The target is a WXG100 family type VII secretion target from Streptomyces: MSLTTLVEAQSELEALATDLDRELKTLDGVVKGLAEKWKGETKGAFETTYTEWRKASTELHRALRALHKAAGTAHGNYSSAKTANRTMWGGR

The starting design is a 69-residue minibinder: SKEELKALREWLKSILIMQKSAKEMMKIVAKGDPKDKDTKELLKTLARMLKIVKIQESIEKNLIREALN

Computed backbone of the complex, before any changes:
């Protein structure tokens, strides 16, 4: 597999992950409105599934970091640019 | 490389879990009032998230296939 193909696919996957984070913020707002209407098992079941989704999202970001590291060993410049961006945003 | 393949497989695993969770959340929300504005918006948001995750799955599977080649 060429490094150029990996880098291009990685950029597309990162853009899609950013879109997911945006949709998560939208979901959060809507769920807060619905939380006042939901009771009992429906609310519990949704929150449990949402927690699973958030855990999987955390693991997704860890896998992206591992891929950056693996690709960065072969392409140092790309890894440095992505790391600086994360530091600016979230202190890591 | 073996490190790249491992990262891609972990990524795919996370994507598949997110797909399953999104589908389950949609099923739960669909049991609610379909005429409720907030229920409709939640279903639309979940559908968009599922579409994004399905596109990610497609890209990831292609990368794994190429890595095994």
């Amino acid at each position: 597999m060429s490094l150029t193909t990996l880098v291009e696919a990685q950029s597309e996957l990162e853009a899609l992950a950013t879109d997911l984070d945006r949709e998560l913020k939208t979901l959060d707002g809507v769920v807060k409105g619905l939380a006042e209407k939901w009771k009992g098992e429906t609310k519990g079941a949704f929150e449990t599934t949402y927690t699973e989704w958030r855990k999987a999202s955390t693991e997704l970001h860890r896998a992206l970091r591992a891929l950056h590291k693996a690709a960065g060993t072969a392409h140092g410049n790309y890894s440095s640019a992505k790391t600086a961006n994360r530091t600016m945003w979230g202190g890591r | 490389s073996k490190e790249e393949l491992k990262a891609l497989r972990e990524w795919l695993k996370s994507i598949l879990i997110m797909q399953k969770s999104a589908k389950e959340m949609m099923k739960i929300v669909a049991k609610g009032d379909p005429k409720d504005k907030d229920t409709k918006e939640l279903l639309k948001t979940l559908a968009r998230m599922l579409k994004i995750v399905k596109i990610q799955e497609s890209i990831e599977k292609n990368l794994i296939r190429e890595a095994l080649n």

The binder lays two helices along a largely helical site. Its first helix follows the target from Trp38 and Phe46, past Trp53 and Leu60, to Ala70. Its second runs from the target's Leu34, past Leu27, Leu20 and Leu13, to Ala9. Charged target residues, including Glu23, Lys37 and Glu52, border this hydrophobic surface.

All structures and outcomes here are computed predictions, and none comes from an experiment. Each step mutates the best binder so far, called the parent.

What does L42D do in the second helix, where Leu42 sits among the target's Leu27, Val30, Val31, Leu34, Trp38 and Phe46? It is predicted to impair binding, so the start remains the parent. The variant cannot be placed with confidence, probably because burying a carboxylate among nonpolar side chains is costly.

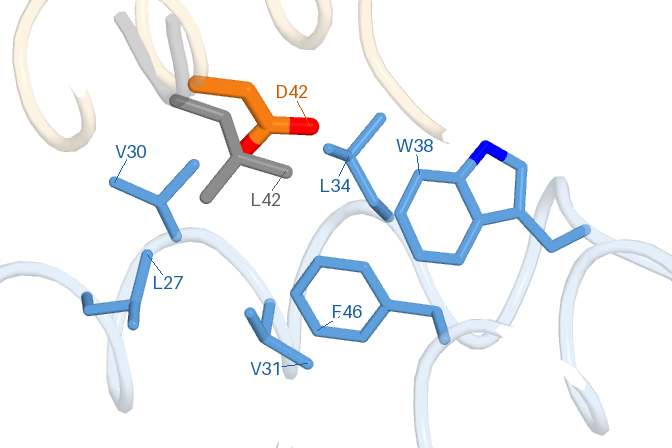
L42D on the parent's pose near target Leu27, Leu34 and Phe46, with the old side chain gray, the new one orange and target residues blue. Throughout, dashed lines are the polar contacts of just the one model drawn; only those that persist from model to model count as bonds in the text.

And if L42A replaces the same leucine, in the same hydrophobic cluster? This variant is predicted to bind more tightly and becomes the parent. Ala42 only grazes the target's Leu27, Val30 and Leu34. Elsewhere, binder Glu4 gains target Leu67 and binder Val53 gains Trp53, while binder Ile15 loses Leu60. A small, uncharged side chain may let the helices settle better.

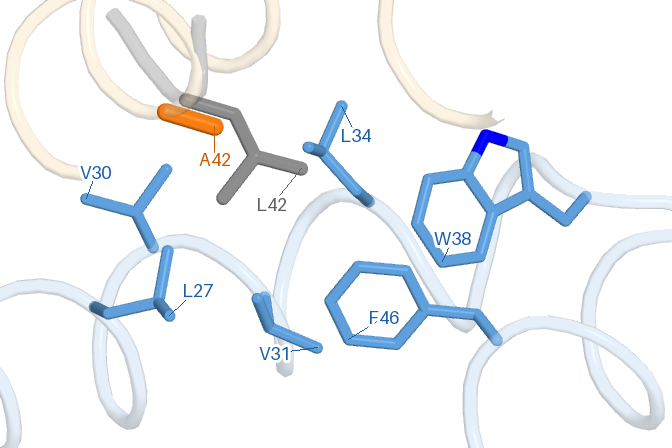
L42A among target Leu27, Val30, Val31, Leu34, Trp38 and Phe46.

Ser21, in the binder's first helix, rests against the target's Trp53, so what comes of S21K? Predicted binding is about the same, and the parent stays. Lys21 reaches the target's Thr49, Glu52 and Trp53 and forms a salt bridge with Glu52, but the cost of desolvating and ordering a lysine may cancel the gain.

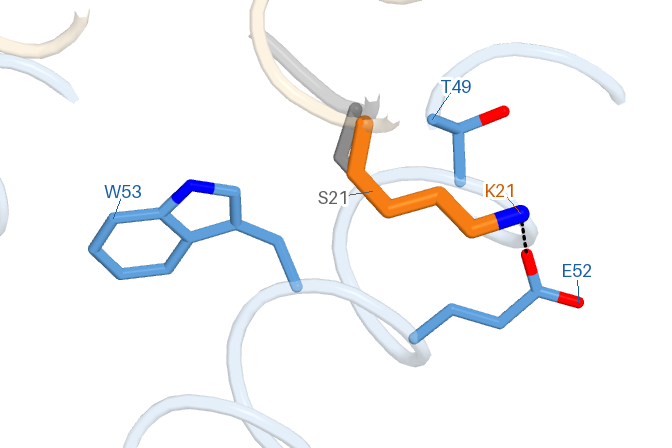
S21K beside target Thr49, Glu52 and Trp53.

How does D38F fare, given that Asp38 in the second helix touches the target's Val30 and Leu34 and pairs with its Lys37? It makes little difference to predicted binding and is not kept. The ring lies against target Val30, Gly33 and Leu34, perhaps trading the salt bridge for packing of similar worth.

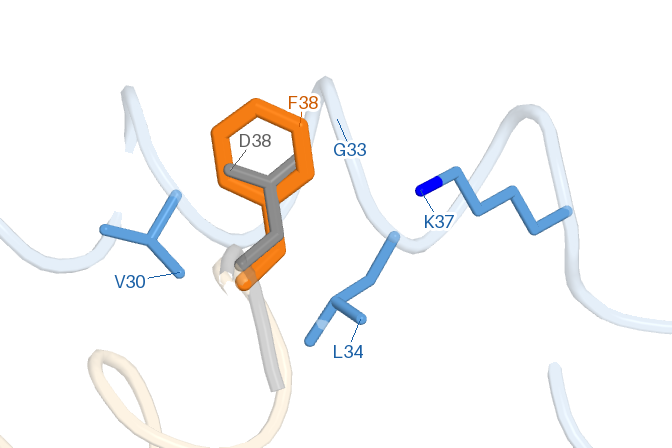
D38F with target Val30, Gly33, Leu34 and Lys37.

Farther along that helix, Ile55 leans on the target's Leu16, so what follows from I55D? The variant is predicted to bind far more weakly and is dropped. No reliable pose emerges. A charged group is likely a poor partner for the leucine that isoleucine covers.

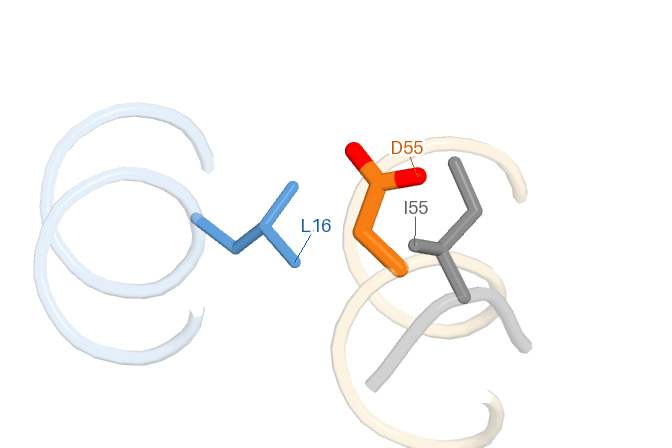
I55D laid onto the parent's pose beside target Leu16.

What about A22Y, T39Y and I59F together, where binder Ala22 meets target Trp53, Thr39 brushes Leu34, and Ile59 contacts Ala9, Glu12 and Leu13? The combination is predicted to impair binding severely, and the parent stands. The binding geometry becomes uncertain. The added rings may crowd the interface, though no single mutation can be blamed.

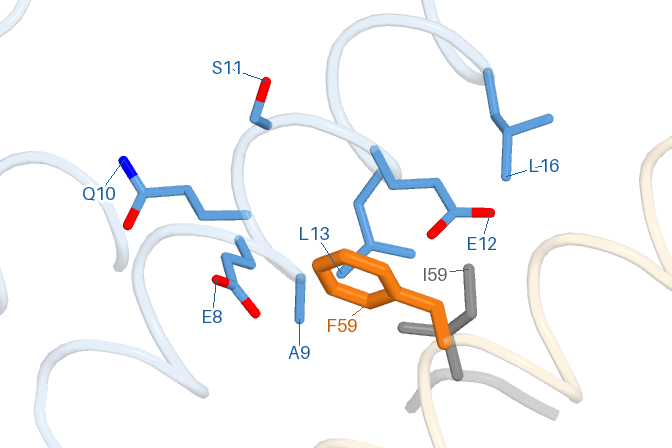
I59F on the parent's pose, near target Ala9, Glu12, Leu13 and Leu16.

Met25 in the first helix nestles among the target's Phe46, Thr49, Tyr50 and Trp53, so how does M25Y turn out? Much weaker binding is predicted, and methionine stays. There is no trustworthy pose to inspect, but a rigid ring with a polar tip plausibly fits this aromatic pocket less well than a flexible chain.

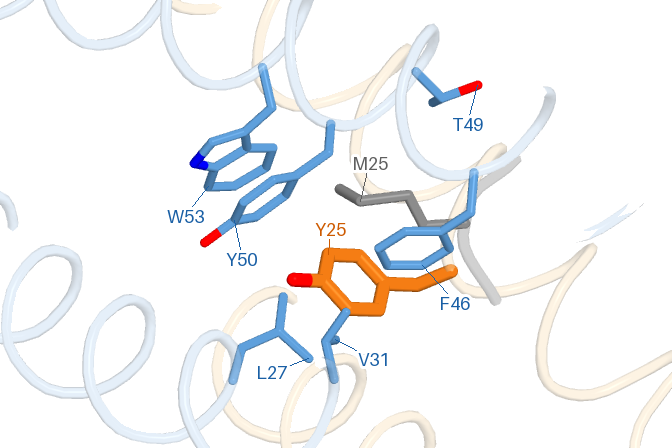
M25Y overlaid on the parent's pose, among target Phe46, Thr49, Tyr50 and Trp53.

What does I59L do to the binder's contact with target Ala9, Glu12 and Leu13? Predicted binding is essentially unchanged, so Ile59 remains. Leucine keeps Glu12 and Leu13 and loses Ala9, which suggests that either aliphatic shape serves here.

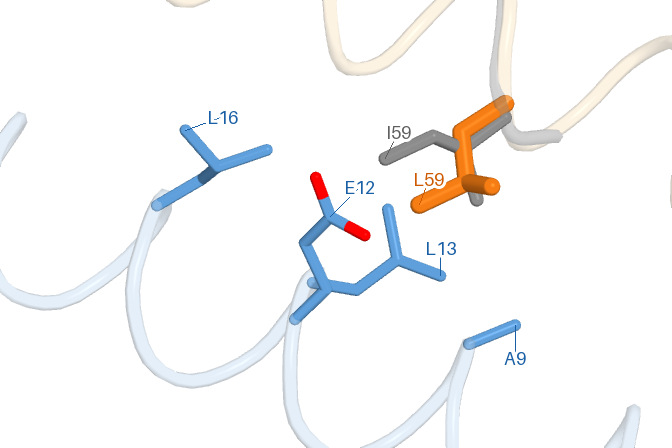
I59L near target Ala9, Glu12, Leu13 and Leu16.

Arg48 in the second helix lies against the target's Glu23 and forms a salt bridge with it, so what happens with R48L? The mutation is predicted to impair binding greatly and is set aside. The complex has no dependable arrangement. Leucine would leave Glu23 without its partner, and that pairing may help hold the helices in register.

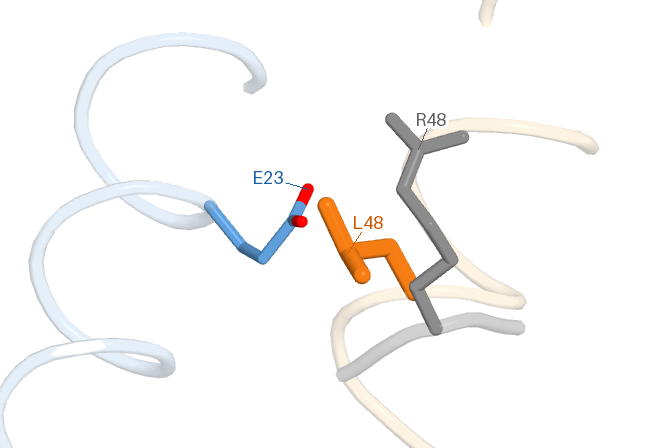
R48L placed on the parent's pose beside target Glu23.

What of D36V in the binder's loop, where Asp36 forms a salt bridge with the target's Lys37? The variant is predicted to bind about as well as the parent, which stays. Val36 touches target Leu34 instead, so the bridge appears dispensable, or else the new contact offsets its loss.

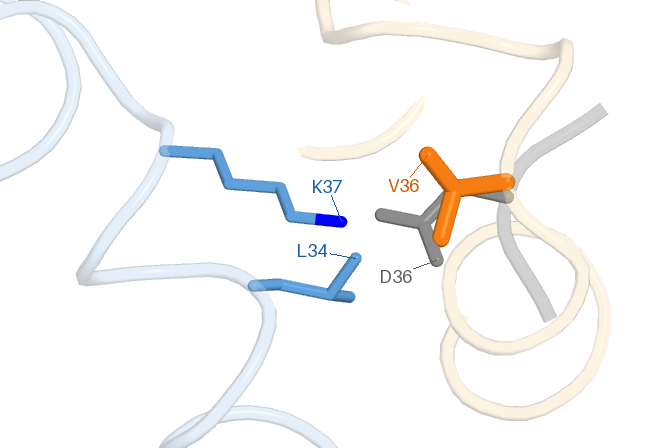
D36V with target Leu34 and Lys37.

Trp11 in the first helix spans the target's Leu13, Leu60, Ala63, Leu64 and Leu67, so what should we expect of W11A? It is predicted to improve binding greatly and is carried forward alongside L42A. Ala11 scarcely reaches target Leu60 and Ala63, but binder Ile15 regains Leu60 and binder Glu4 gains a hydrogen bond to target His75. For all its contacts, the indole may have been wedging the proteins apart.

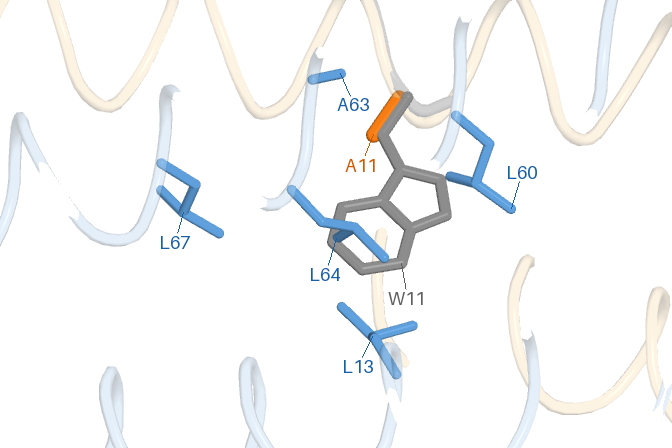
W11A facing target Leu13, Leu60, Ala63, Leu64 and Leu67.

With that alanine only skimming target Leu60 and Ala63, what does A11V bring? Predicted binding hardly moves, and alanine stays. Valine fits against the target's Leu60, Ala63 and Leu64, while binder Glu4 loses Leu67 and binder Ser14 loses Glu59. There seems to be room for a modest side chain, but no reward for it.

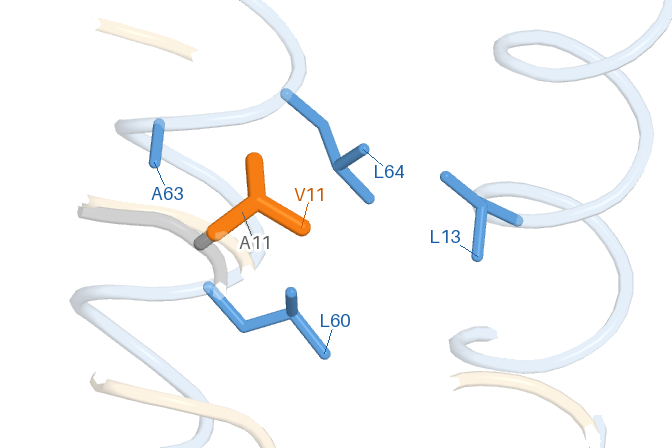
A11V near target Leu13, Leu60, Ala63 and Leu64.

How do I17L, V29L and L46K act together, when binder Ile17 touches target Ala56, Val29 touches Trp38 and Phe46, and Leu46 touches Leu27? The variant is predicted to bind much more weakly and is discarded. Leu29 keeps its partners, Leu17 nearly loses its own, and Lys46 finds no stable contact. The pose shifts, making some new contacts but breaking the polar links to target His75 and Lys37. A charge facing Leu27 is the likeliest culprit, although it is not tested alone.

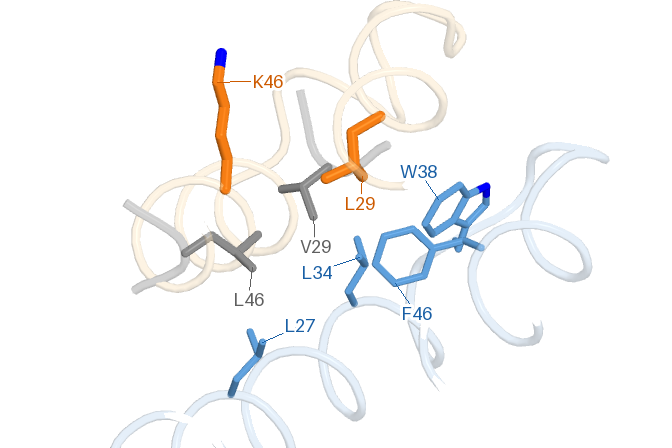
V29L and L46K with target Leu27, Leu34, Trp38 and Phe46.

What results from M25W, D38V and Q56F? In the parent, Met25 occupies the aromatic pocket, Asp38 touches target Val30 and Leu34, and Gln56 meets target Leu13 and Leu16, hydrogen bonding to the Leu13 backbone. The set is predicted to impair binding and is not kept. Trp25 adds target Leu24, Leu27 and a hydrogen bond to the Phe46 backbone, Val38 keeps the same neighbours, and Phe56 exchanges the glutamine's hydrogen bond for target Leu60 and Leu64. Binder Ile15 and Met18 both lose Leu60, so the new bulk may displace useful packing.

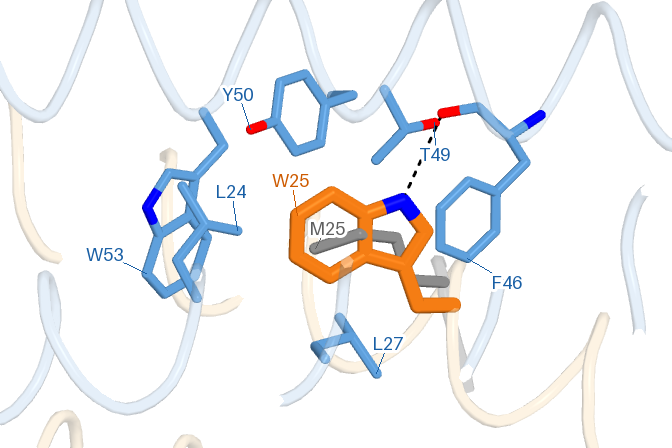
M25W among target Leu24, Leu27, Phe46, Thr49, Tyr50 and Trp53.

Returning to binder Ser21, beside target Trp53, what does S21L do? No appreciable change in binding is predicted, and the parent holds. Leucine covers the target's Thr49, Glu52 and Trp53, but binder Ala22 loses Trp53 and binder Met25 loses Tyr50, so gains and losses may balance.

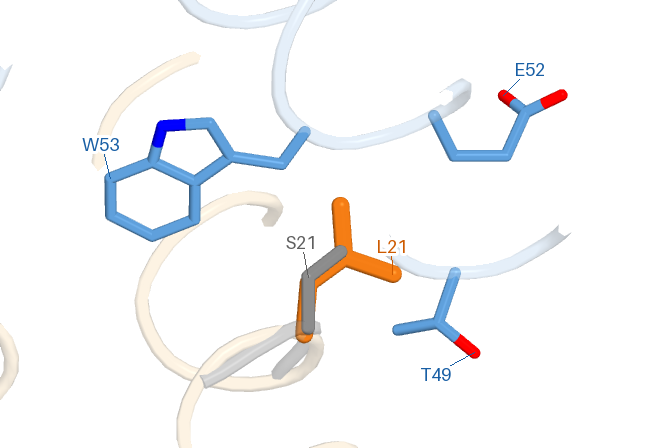
S21L beside target Thr49, Glu52 and Trp53.

What if L8P, T45I and M49F come together? Binder Leu8 contacts target Leu67, Thr45 contacts Glu23, Thr26 and Leu27, and Met49 contacts Leu20, Glu23, Leu27 and Trp53. Binding is predicted to be far weaker, so none is retained. Ile45 keeps its partners, Phe49 holds only Leu20 and Trp53, and Pro8 hardly reaches Leu67. Binder Glu4 also loses target Leu6, Leu67 and Ala70. Proline may distort the first helix, though its effect cannot be separated from the others.

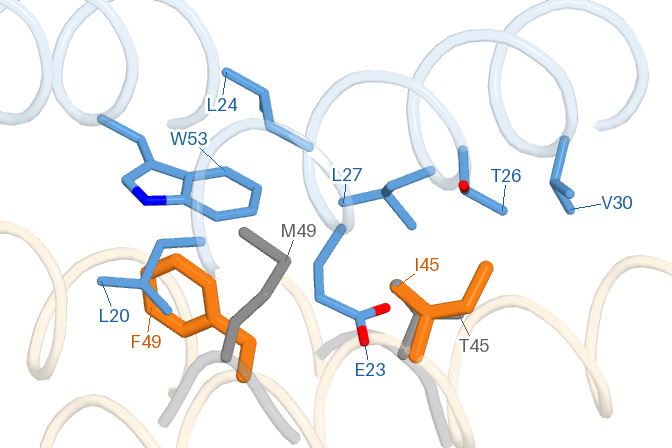
M49F and T45I near target Leu20, Glu23, Thr26, Leu27 and Trp53.

Where do E4I, S21L and E60T lead? Binder Glu4 touches target Leu6, Leu67, Ala70 and Ala71 and hydrogen bonds to His75, while binder Ser21 meets Trp53 and binder Glu60 meets Leu13. Together the mutations are predicted to improve binding, and all three enter the parent. Ile4 retains only Leu6, Leu21 covers Thr49, Glu52 and Trp53, Thr60 just brushes Leu13, and binder Ala22 loses Trp53. These contacts do not readily explain the gain, and since S21L alone is neutral, the credit belongs to the combination.

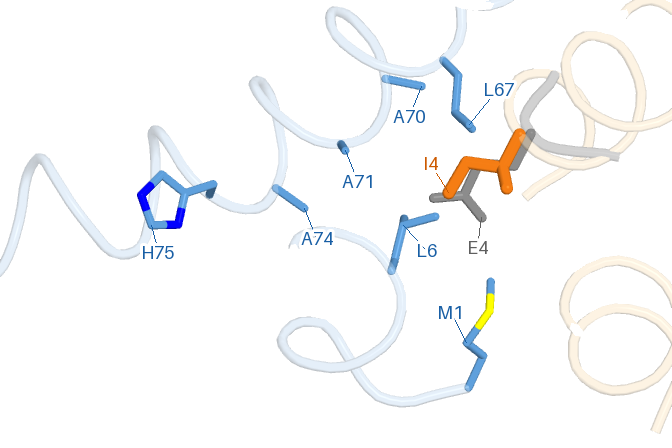
E4I with target Leu6, Leu67, Ala70, Ala71 and His75.

How does I55V fare where binder Ile55 rests on the target's Leu16? It is predicted to leave binding much as it is, and isoleucine stays. Valine still reaches Leu16, and binder Ile4 picks up target Ala70. Set beside I55D, this suggests that nonpolar character matters more here than exact size.

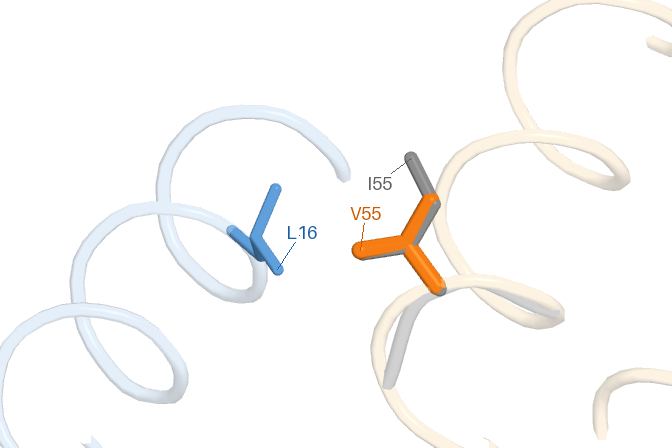
I55V beside target Leu16.

The best design carries E4I, W11A, S21L, L42A and E60T, and is predicted to bind far more tightly than the start: SKEILKALREALKSILIMQKLAKEMMKIVAKGDPKDKDTKEALKTLARMLKIVKIQESITKNLIREALN

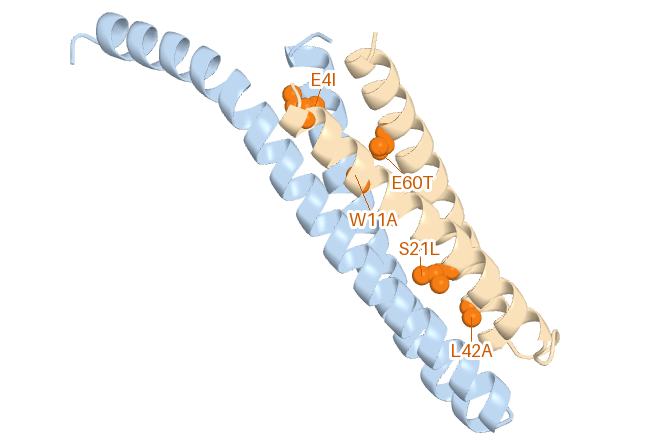
The whole final complex, with the target pale blue, the binder pale orange and side chains that differ from the start as orange spheres.

What, then, does this target want from a binder? The predictions favor a long, mostly aliphatic face on both helices. On the first, Ile15, Met18, Leu21, Met25 and Val29 cover the target from Leu60 through Trp53 to Trp38, with methionine preferred over tyrosine at position 25. On the second, Leu46, Met49, Ile52, Ile55 and Ile59 follow the target's leucines from Leu27 to Leu13, and similar aliphatic residues are tolerated at 55 and 59. Binder positions 11 and 42 do best when small and nonpolar: alanine or valine at 11, and alanine at 42.

Among polar contacts, the predictions favor keeping binder Arg48 opposite target Glu23, whereas either salt bridge to target Lys37 can go and a new one to Glu52 adds little. They disfavor aspartate at binder positions 42 and 55. Less certainly, since these appear only in combinations, they also disfavor lysine at 46, proline in the first helix and several aromatic rings added at once. A side chain that touches more of the target does not necessarily bring tighter predicted binding.